# Substitutions in an antibody Fv against an excisionase-family DNA binding domain

The target is an excisionase-family DNA binding domain from Actinomyces: MKPTNITAARFAAAADLSMTTVRSLIAKGDLHVVRLGRNVRIPISEFARLGLDPPDLSDLGEKQPTA

The starting Fv, numbered sequentially along each chain: VH: QVQLVQSGAEVKKPGSSVKVSCKASGGFSKNYSIGWVRQAPGQGLEWVGSVDPLSGTTNYARKFQGRVTITADKSSNIAYMELTSLRFEDTAVYYCARAREPIRLPHYVLQINYIRVWGQGTTVTVSS VL: QSALTQPPSASGSPGQSVTISCTGTYNNFGENNYVSWYQQHAGKVPKLMIFEDSSRGSGVPDRFSGSKSGNTASLTVSGLQAEDEADYYCSSVDSETGNVVFGGGTKLTVL

Predicted structure:
Amino acid sequence: MKPTNITAARFAAAADLSMTTVRSLIAKGDLHVVRLGRNVRIPISEFARLGLDPPDLSDLGEKQPTA
Amino acid sequence: QVQLVQSGAEVKKPGSSVKVSCKASGGFSKNYSIGWVRQAPGQGLEWVGSVDPLSGTTNYARKFQGRVTITADKSSNIAYMELTSLRFEDTAVYYCARAREPIRLPHYVLQINYIRVWGQGTTVTVSS
Amino acid sequence: QSALTQPPSASGSPGQSVTISCTGTYNNFGENNYVSWYQQHAGKVPKLMIFEDSSRGSGVPDRFSGSKSGNTASLTVSGLQAEDEADYYCSSVDSETGNVVFGGGTKLTVL
Repeated sequence: MKPTNITAARFAAAADLSMTTVRSLIAKGDLHVVRLGRNVRIPISEFARLGLDPPDLSDLGEKQPTA
Repeated sequence: QVQLVQSGAEVKKPGSSVKVSCKASGGFSKNYSIGWVRQAPGQGLEWVGSVDPLSGTTNYARKFQGRVTITADKSSNIAYMELTSLRFEDTAVYYCARAREPIRLPHYVLQINYIRVWGQGTTVTVSS
Repeated sequence: QSALTQPPSASGSPGQSVTISCTGTYNNFGENNYVSWYQQHAGKVPKLMIFEDSSRGSGVPDRFSGSKSGNTASLTVSGLQAEDEADYYCSSVDSETGNVVFGGGTKLTVL
């Protein structure tokens, strides 16, 4: 099942934005977030809302531990 | 990885027209417009205009309105710039560019319009 | 007309720092407008050095830094090297028209 939300870092990379810009958009409430415990995530639907290409999430289809 | 490859050099007479092509090897994207920037010999960079290659929406610098047409063909991934009524001062290198589209929010527009990818340039010479 | 103003030239010796200014208006440098900087060696295509005011482009060494305050943006090149000799252009958007604008360019000479 594909993810419905991603990290801010993944959003920045997929949207071709700096992390500073992404954090500013979050702080202003212009980029919507979901809280998962202590973590802040970005719903995938934000790409369409902002008129951006959908993200390439093929590397997230299977969780793999980092060695 | 996107590359922009432009058509070859042109020599034109005053009063004629030129049409420069720009192929986006990775295809078009909602995140980017195709822009055109020119540089006359020994001069700086000058914006000509852009097209959103998916919607066809254009934005032309005032200096060129009425003389420029910028288009994109989604099926071929080629953008075009046509400049009419050529003058000697239109002699320049014309670059196509992938310009970051602004982000439109309910109450403002975030203007981020940087250019990471440039075409190699097309020299247009207007001489009699 | 929202032309961006740059000094036409700047210079420094190897190892020194140089700052190139870029002055615009509120329409160019308001809260929601970003500045970018381009390096162009003679006969070459421009290269993105700084975007979003202060973020470095891919592969750009950290001796290049950008900032923006009020209606002025600055590109600082520290530890000058011979290969830094080039033309430098700032760029933003005129928010009234939506058009990209460029500064007139600064020729940086490394003495």

All structures and binding outcomes here are computed predictions, not measurements.

## CDR-H1, CDR-H3 and the light-chain loops

Does VH K30H/R116Y with VL Y34N weaken or strengthen association with the target?

Prediction: It weakens it, and the starting design remains the incumbent. VH R116Y removes a salt bridge to target D16, and VH Y114 also loses a hydrogen bond there. VL N34 lacks the tyrosine's hydrogen bond and packing with target T21, while VH H30 keeps target D53 but leaves G51 and L52. Removing the positive partner of an aspartate is a plausible cost.

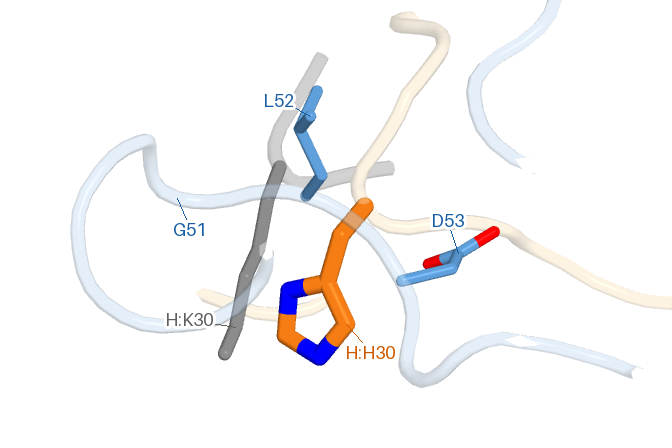
VH K30H beside target G51, L52 and D53, with the old side chain gray, the new one orange and target residues blue. These views use one predicted model apiece and draw its polar contacts as dashes; the text follows the consensus of the predictions, so the two can differ.

Would swapping the incumbent for VH Y108D with VL Y34R/S55K improve our hit?

Prediction: No, a setback. VH Y108, in CDR-H3, hydrogen-bonds to target D30 and lies against it. Aspartate does neither, perhaps because it is shorter and shares that residue's charge. VL R34 still hydrogen-bonds to target T21, and VL K55 and VH L105 gain packing on target S18 and L25, respectively, without rescuing the mutant.

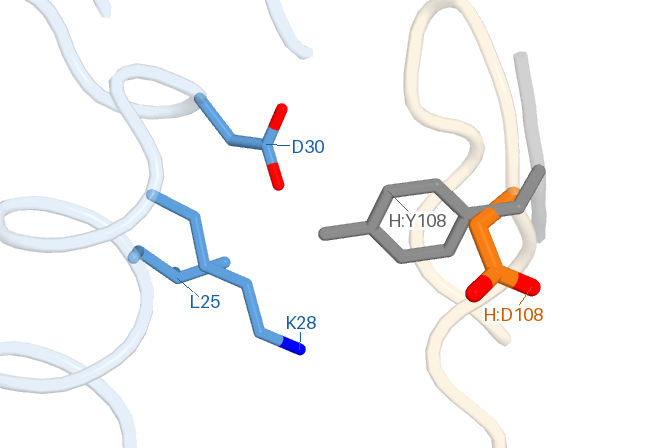
VH Y108D near target L25, K28 and D30.

Should VH R100L/L110F be considered a downgrade?

Prediction: Yes, a downgrade. In the incumbent, VH R100 hydrogen-bonds to the backbone of target A15, and VH L110 grazes target T21 and L25. The mutant cannot be placed reliably, so contacts cannot say whether the lost polar group or the added ring matters.

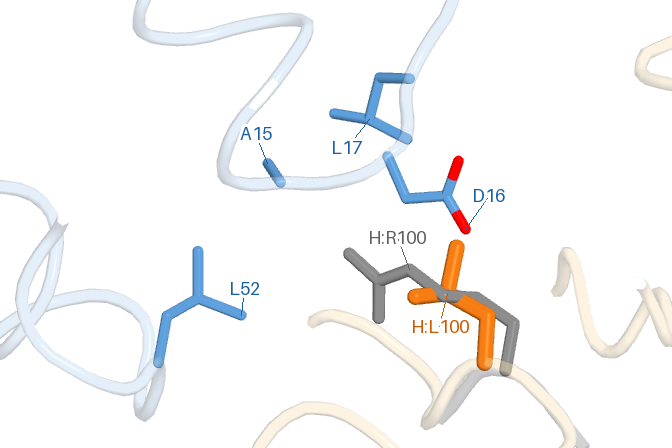
VH R100L with target A15, D16, L17 and L52.

In which direction does VH N31H/Y108N shift affinity?

Prediction: Downward. VH H31 keeps the hydrogen bond to the target D53 backbone and adds packing on A15 and L52, but VH N108 loses target D30. Elsewhere, VH I103 leaves target L50 and VL Y34 loses its bond to target T21. Since neutral asparagine also misses target D30, the tyrosine's reach may matter.

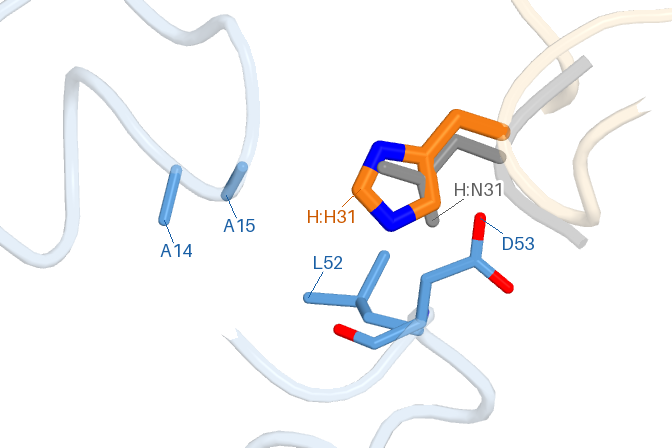
VH N31H among target A14, A15, L52 and D53.

Is binding preserved, improved or reduced following VH K30R with VL E31D/Y34G?

Prediction: Preserved, and the incumbent stays. VH R30 holds target L52 and D53 much as lysine does. In CDR-L1, the shorter VL D31 drops the salt bridge to target K28, and VL G34 gives up target T21. These light-chain contacts appear dispensable, which points toward the VH substitutions as the first mutant's problem.

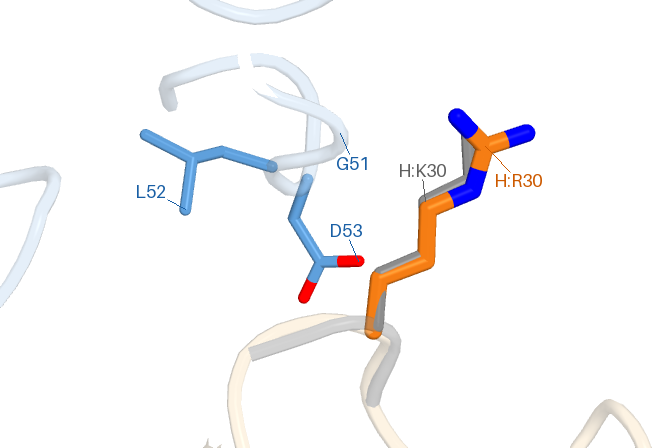
VH K30R beside target G51, L52 and D53.

## Around target D16 and the leucines

Is VH S29L/I103D with VL S55R a stronger binder than the incumbent?

Prediction: No, far weaker. In the incumbent, VH S29 hydrogen-bonds to target D53, VH I103 rests on target L17 and L50, and VL S55 brushes target S18. Putting a carboxylate against leucines is probably costly, but with no dependable model of the mutant complex, that remains an inference.

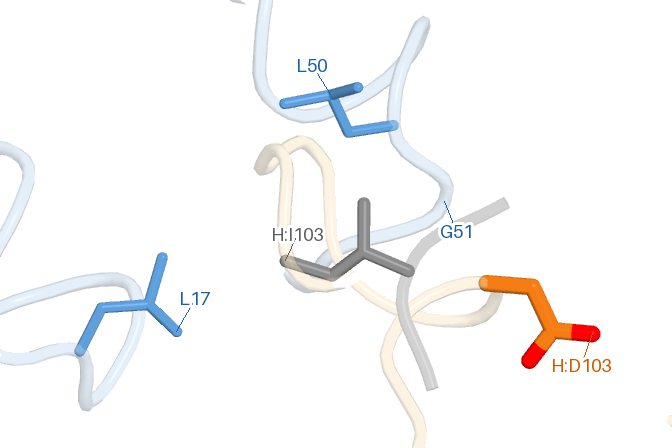
VH I103D, overlaid on the incumbent's pose, with target L17, L50 and G51.

Does VH Y32L/Y114P weaken or strengthen the association?

Prediction: It weakens it. Both tyrosines, one from CDR-H1 and one from CDR-H3, hydrogen-bond to target D16, and neither replacement keeps a stable contact. Leucine and proline side chains cannot donate hydrogen bonds, so the aspartate is likely left short of partners.

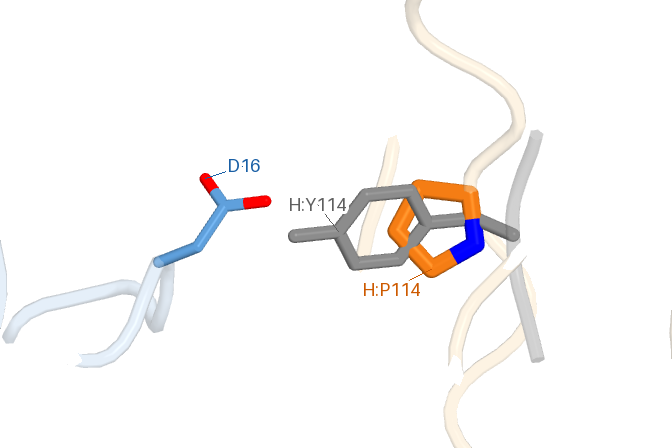
VH Y114P next to target D16.

Would swapping the incumbent for VH I103L/Y114H improve our hit?

Prediction: Yes, a large improvement, and this mutant becomes the incumbent. VH L103 rests on target L52 in place of L17 and L50, while VH I112 takes up target L17. VH H114 loses the tyrosine's bond to the target D16 backbone but keeps the side-chain bond and packing. VH R100 and R116 now press against that aspartate too, although VL E31 loses its salt bridge to target K28. A smaller polar ring and a differently branched aliphatic residue may let CDR-H3 sit more snugly, but neither can take the credit alone.

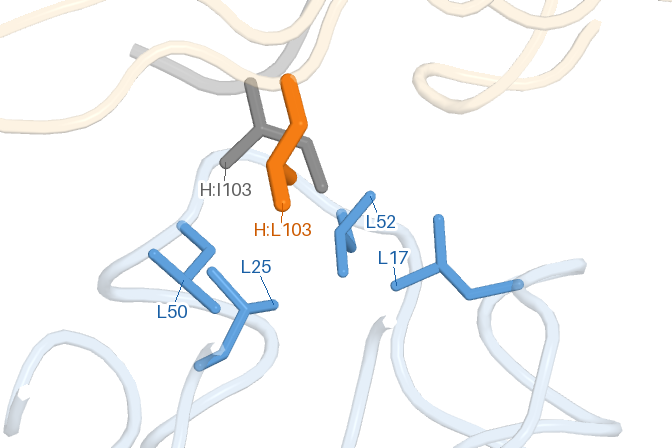
VH I103L among target L17, L25, L50 and L52.

Is VH K30R/P106K/I112L a downgrade from this incumbent?

Prediction: No, an upgrade, and all three substitutions carry forward. VH R30 keeps target L52 and D53, VH L112 keeps target L17, and VH K106, like the proline, makes no lasting contact. VH R100 gains a hydrogen bond to the target D16 backbone, while VL Y34 loses one to target T21. These small shifts do not clearly explain the gain.

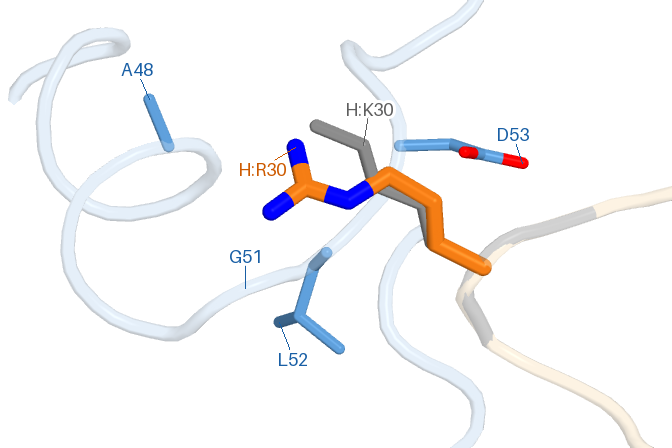
VH K30R with target A48, G51, L52 and D53.

Which way does VH R100I/Y108L move affinity?

Prediction: Downward. VH I100 still touches target D16 but lacks arginine's hydrogen bonds to the A15 and D16 backbone. VH L108 loses target D30, and VH R116 stops packing against target D16. New bonds from VH R30 to target D53 and from VH H114 to the target D16 backbone do not compensate. One or both substituted sites probably need a long hydrogen-bond donor.

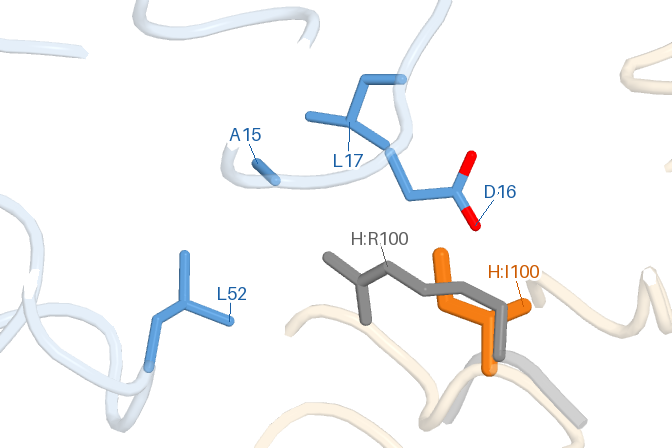
VH R100I with target A15, D16, L17 and L52.

## CDR-H1 and target D53

Is binding preserved, improved or reduced following VH S29K/N31Q with VL N32H?

Prediction: Preserved, with no change of incumbent. VH K29 trades serine's hydrogen bond to target D53 for a glancing contact. The longer VH Q31 additionally reaches the target A14 backbone and A15, and VH R30 forms a salt bridge with target D53. VL H32 only skims target K28. The gains and the loss may cancel.

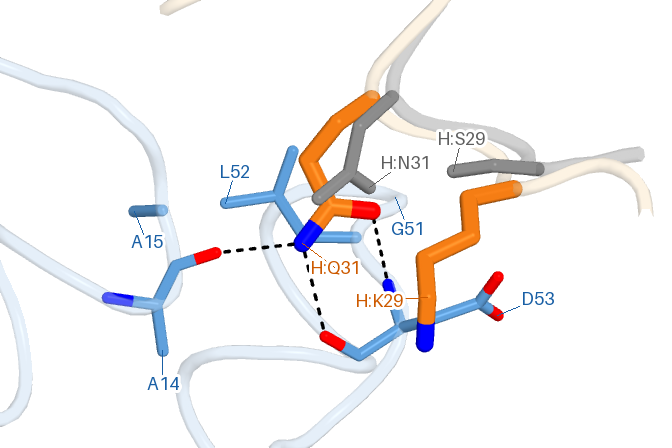
VH S29K/N31Q beside target A14, A15, G51, L52 and D53.

Is VH S29K/N31Q alone a stronger binder than the incumbent?

Prediction: No, equivalent, so it is not kept. VH Q31 and R30 make the same new contacts, VH K29 lies against target D53, and VH L103 picks up target L17. Comparison with the previous mutant suggests that VL N32H contributes little, and that extra contacts need not raise predicted affinity.

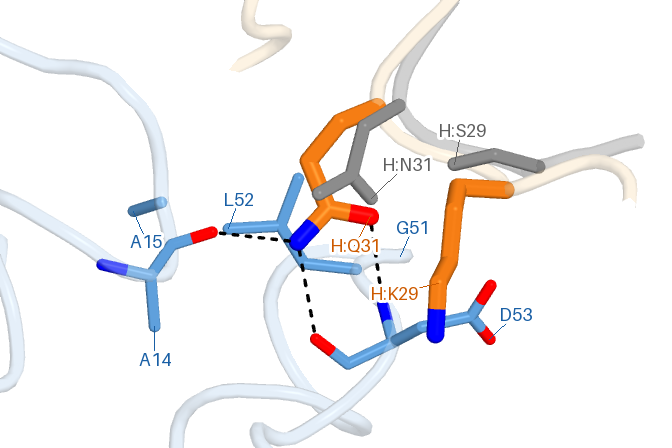
VH S29K/N31Q with target A14, A15, G51, L52 and D53.

## VH Y32 and the middle of CDR-H3

Does VH Y32L/L110F/L112G weaken or strengthen the association?

Prediction: It weakens it greatly. In the incumbent, VH Y32 hydrogen-bonds to target D16, while VH L110 and L112 cover target L25 and L17, respectively. The mutant's placement is too uncertain to read contacts from. A missing hydroxyl, a crowding phenyl ring and a gap left by glycine could each contribute.

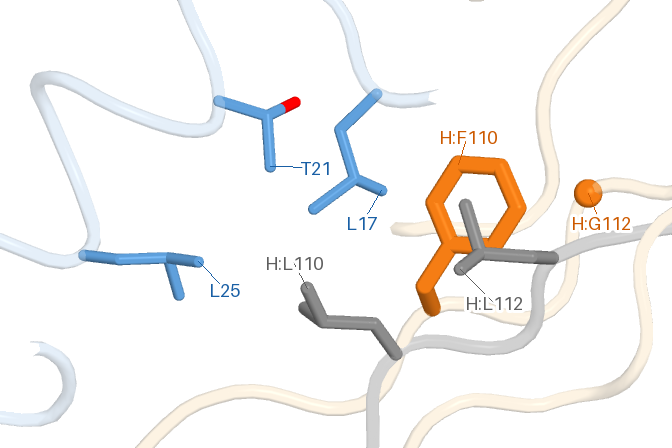
VH L110F/L112G near target L17, T21 and L25.

Would swapping the incumbent for VH Y32G/Y108D improve our hit?

Prediction: No, a large setback. The tyrosines' hydrogen bonds and packing with target D16 and D30 disappear. VH L103 also shifts from target L52 to L17, and VH R116 no longer presses on target D16. Loosening two separate acidic sites at once may explain the size of the drop.

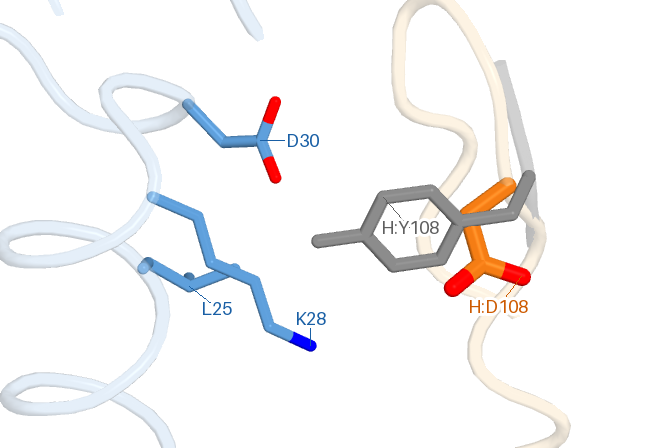
VH Y108D with target L25, K28 and D30.

Should VH F28D/Y32V/Y108E be considered a downgrade?

Prediction: Yes, a severe one. VH V32 loses target D16. VH E108 gains a salt bridge to target K28 but sits near the like-charged D30, the tyrosine's former partner. VH D28 meets target P54, where phenylalanine only grazes D53. VH S29 and R30 both release target D53, although VH R98 now pairs with it. Added negative charge probably suits these acidic patches poorly, compounding the loss of the tyrosines.

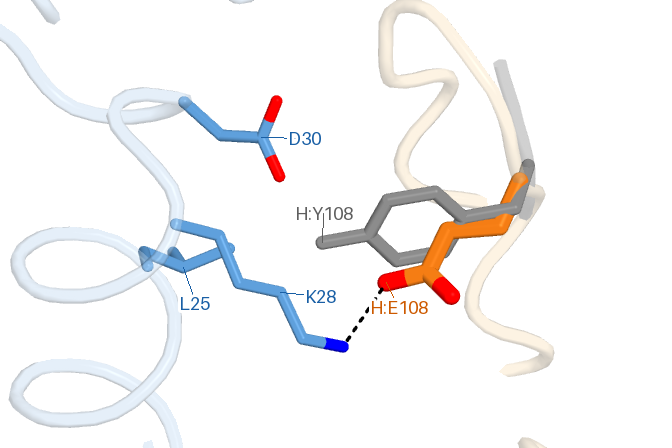
VH Y108E near target L25, K28 and D30.

## The whole interface

The best design carries VH K30R/I103L/P106K/I112L/Y114H and is predicted to bind far better than the start: VH: QVQLVQSGAEVKKPGSSVKVSCKASGGFSRNYSIGWVRQAPGQGLEWVGSVDPLSGTTNYARKFQGRVTITADKSSNIAYMELTSLRFEDTAVYYCARAREPLRLKHYVLQLNHIRVWGQGTTVTVSS VL: QSALTQPPSASGSPGQSVTISCTGTYNNFGENNYVSWYQQHAGKVPKLMIFEDSSRGSGVPDRFSGSKSGNTASLTVSGLQAEDEADYYCSSVDSETGNVVFGGGTKLTVL

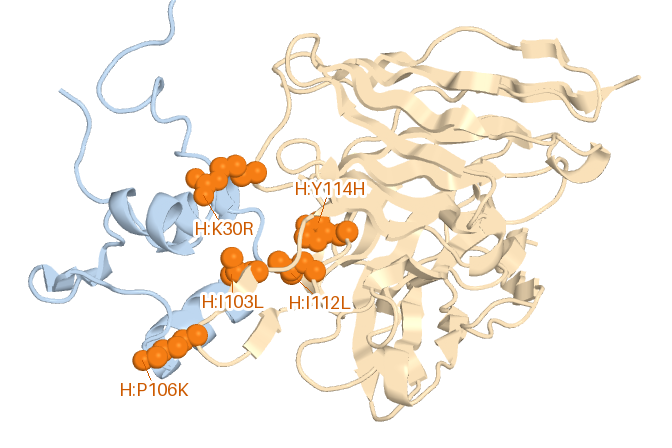
The final complex, with the target pale blue, the binder pale orange and side chains that differ from the start as orange spheres.

The predictions favor surrounding target D16 with hydrogen-bond donors and positive charge, from VH Y32, R100, H114 and R116. They favor aliphatic side chains against the target's leucines: VH L103 on L52, VH L112 on L17, and VH L105 and L110 on L25. Tyrosine at VH 108 appears to suit target D30, since every mutant replacing it fares worse, though always alongside other substitutions.

VH 29 to 31 hold target D53 and accept some polar alternatives, while VL 31, 32 and 34 seem more forgiving. VL E52 hydrogen-bonds to target S18 and T21, but its importance is untested. The predictions argue against acidic residues at VH 103 or 108, against nonpolar replacements for the donors around target D16, and, less certainly, against phenylalanine at VH 110 or glycine at VH 112.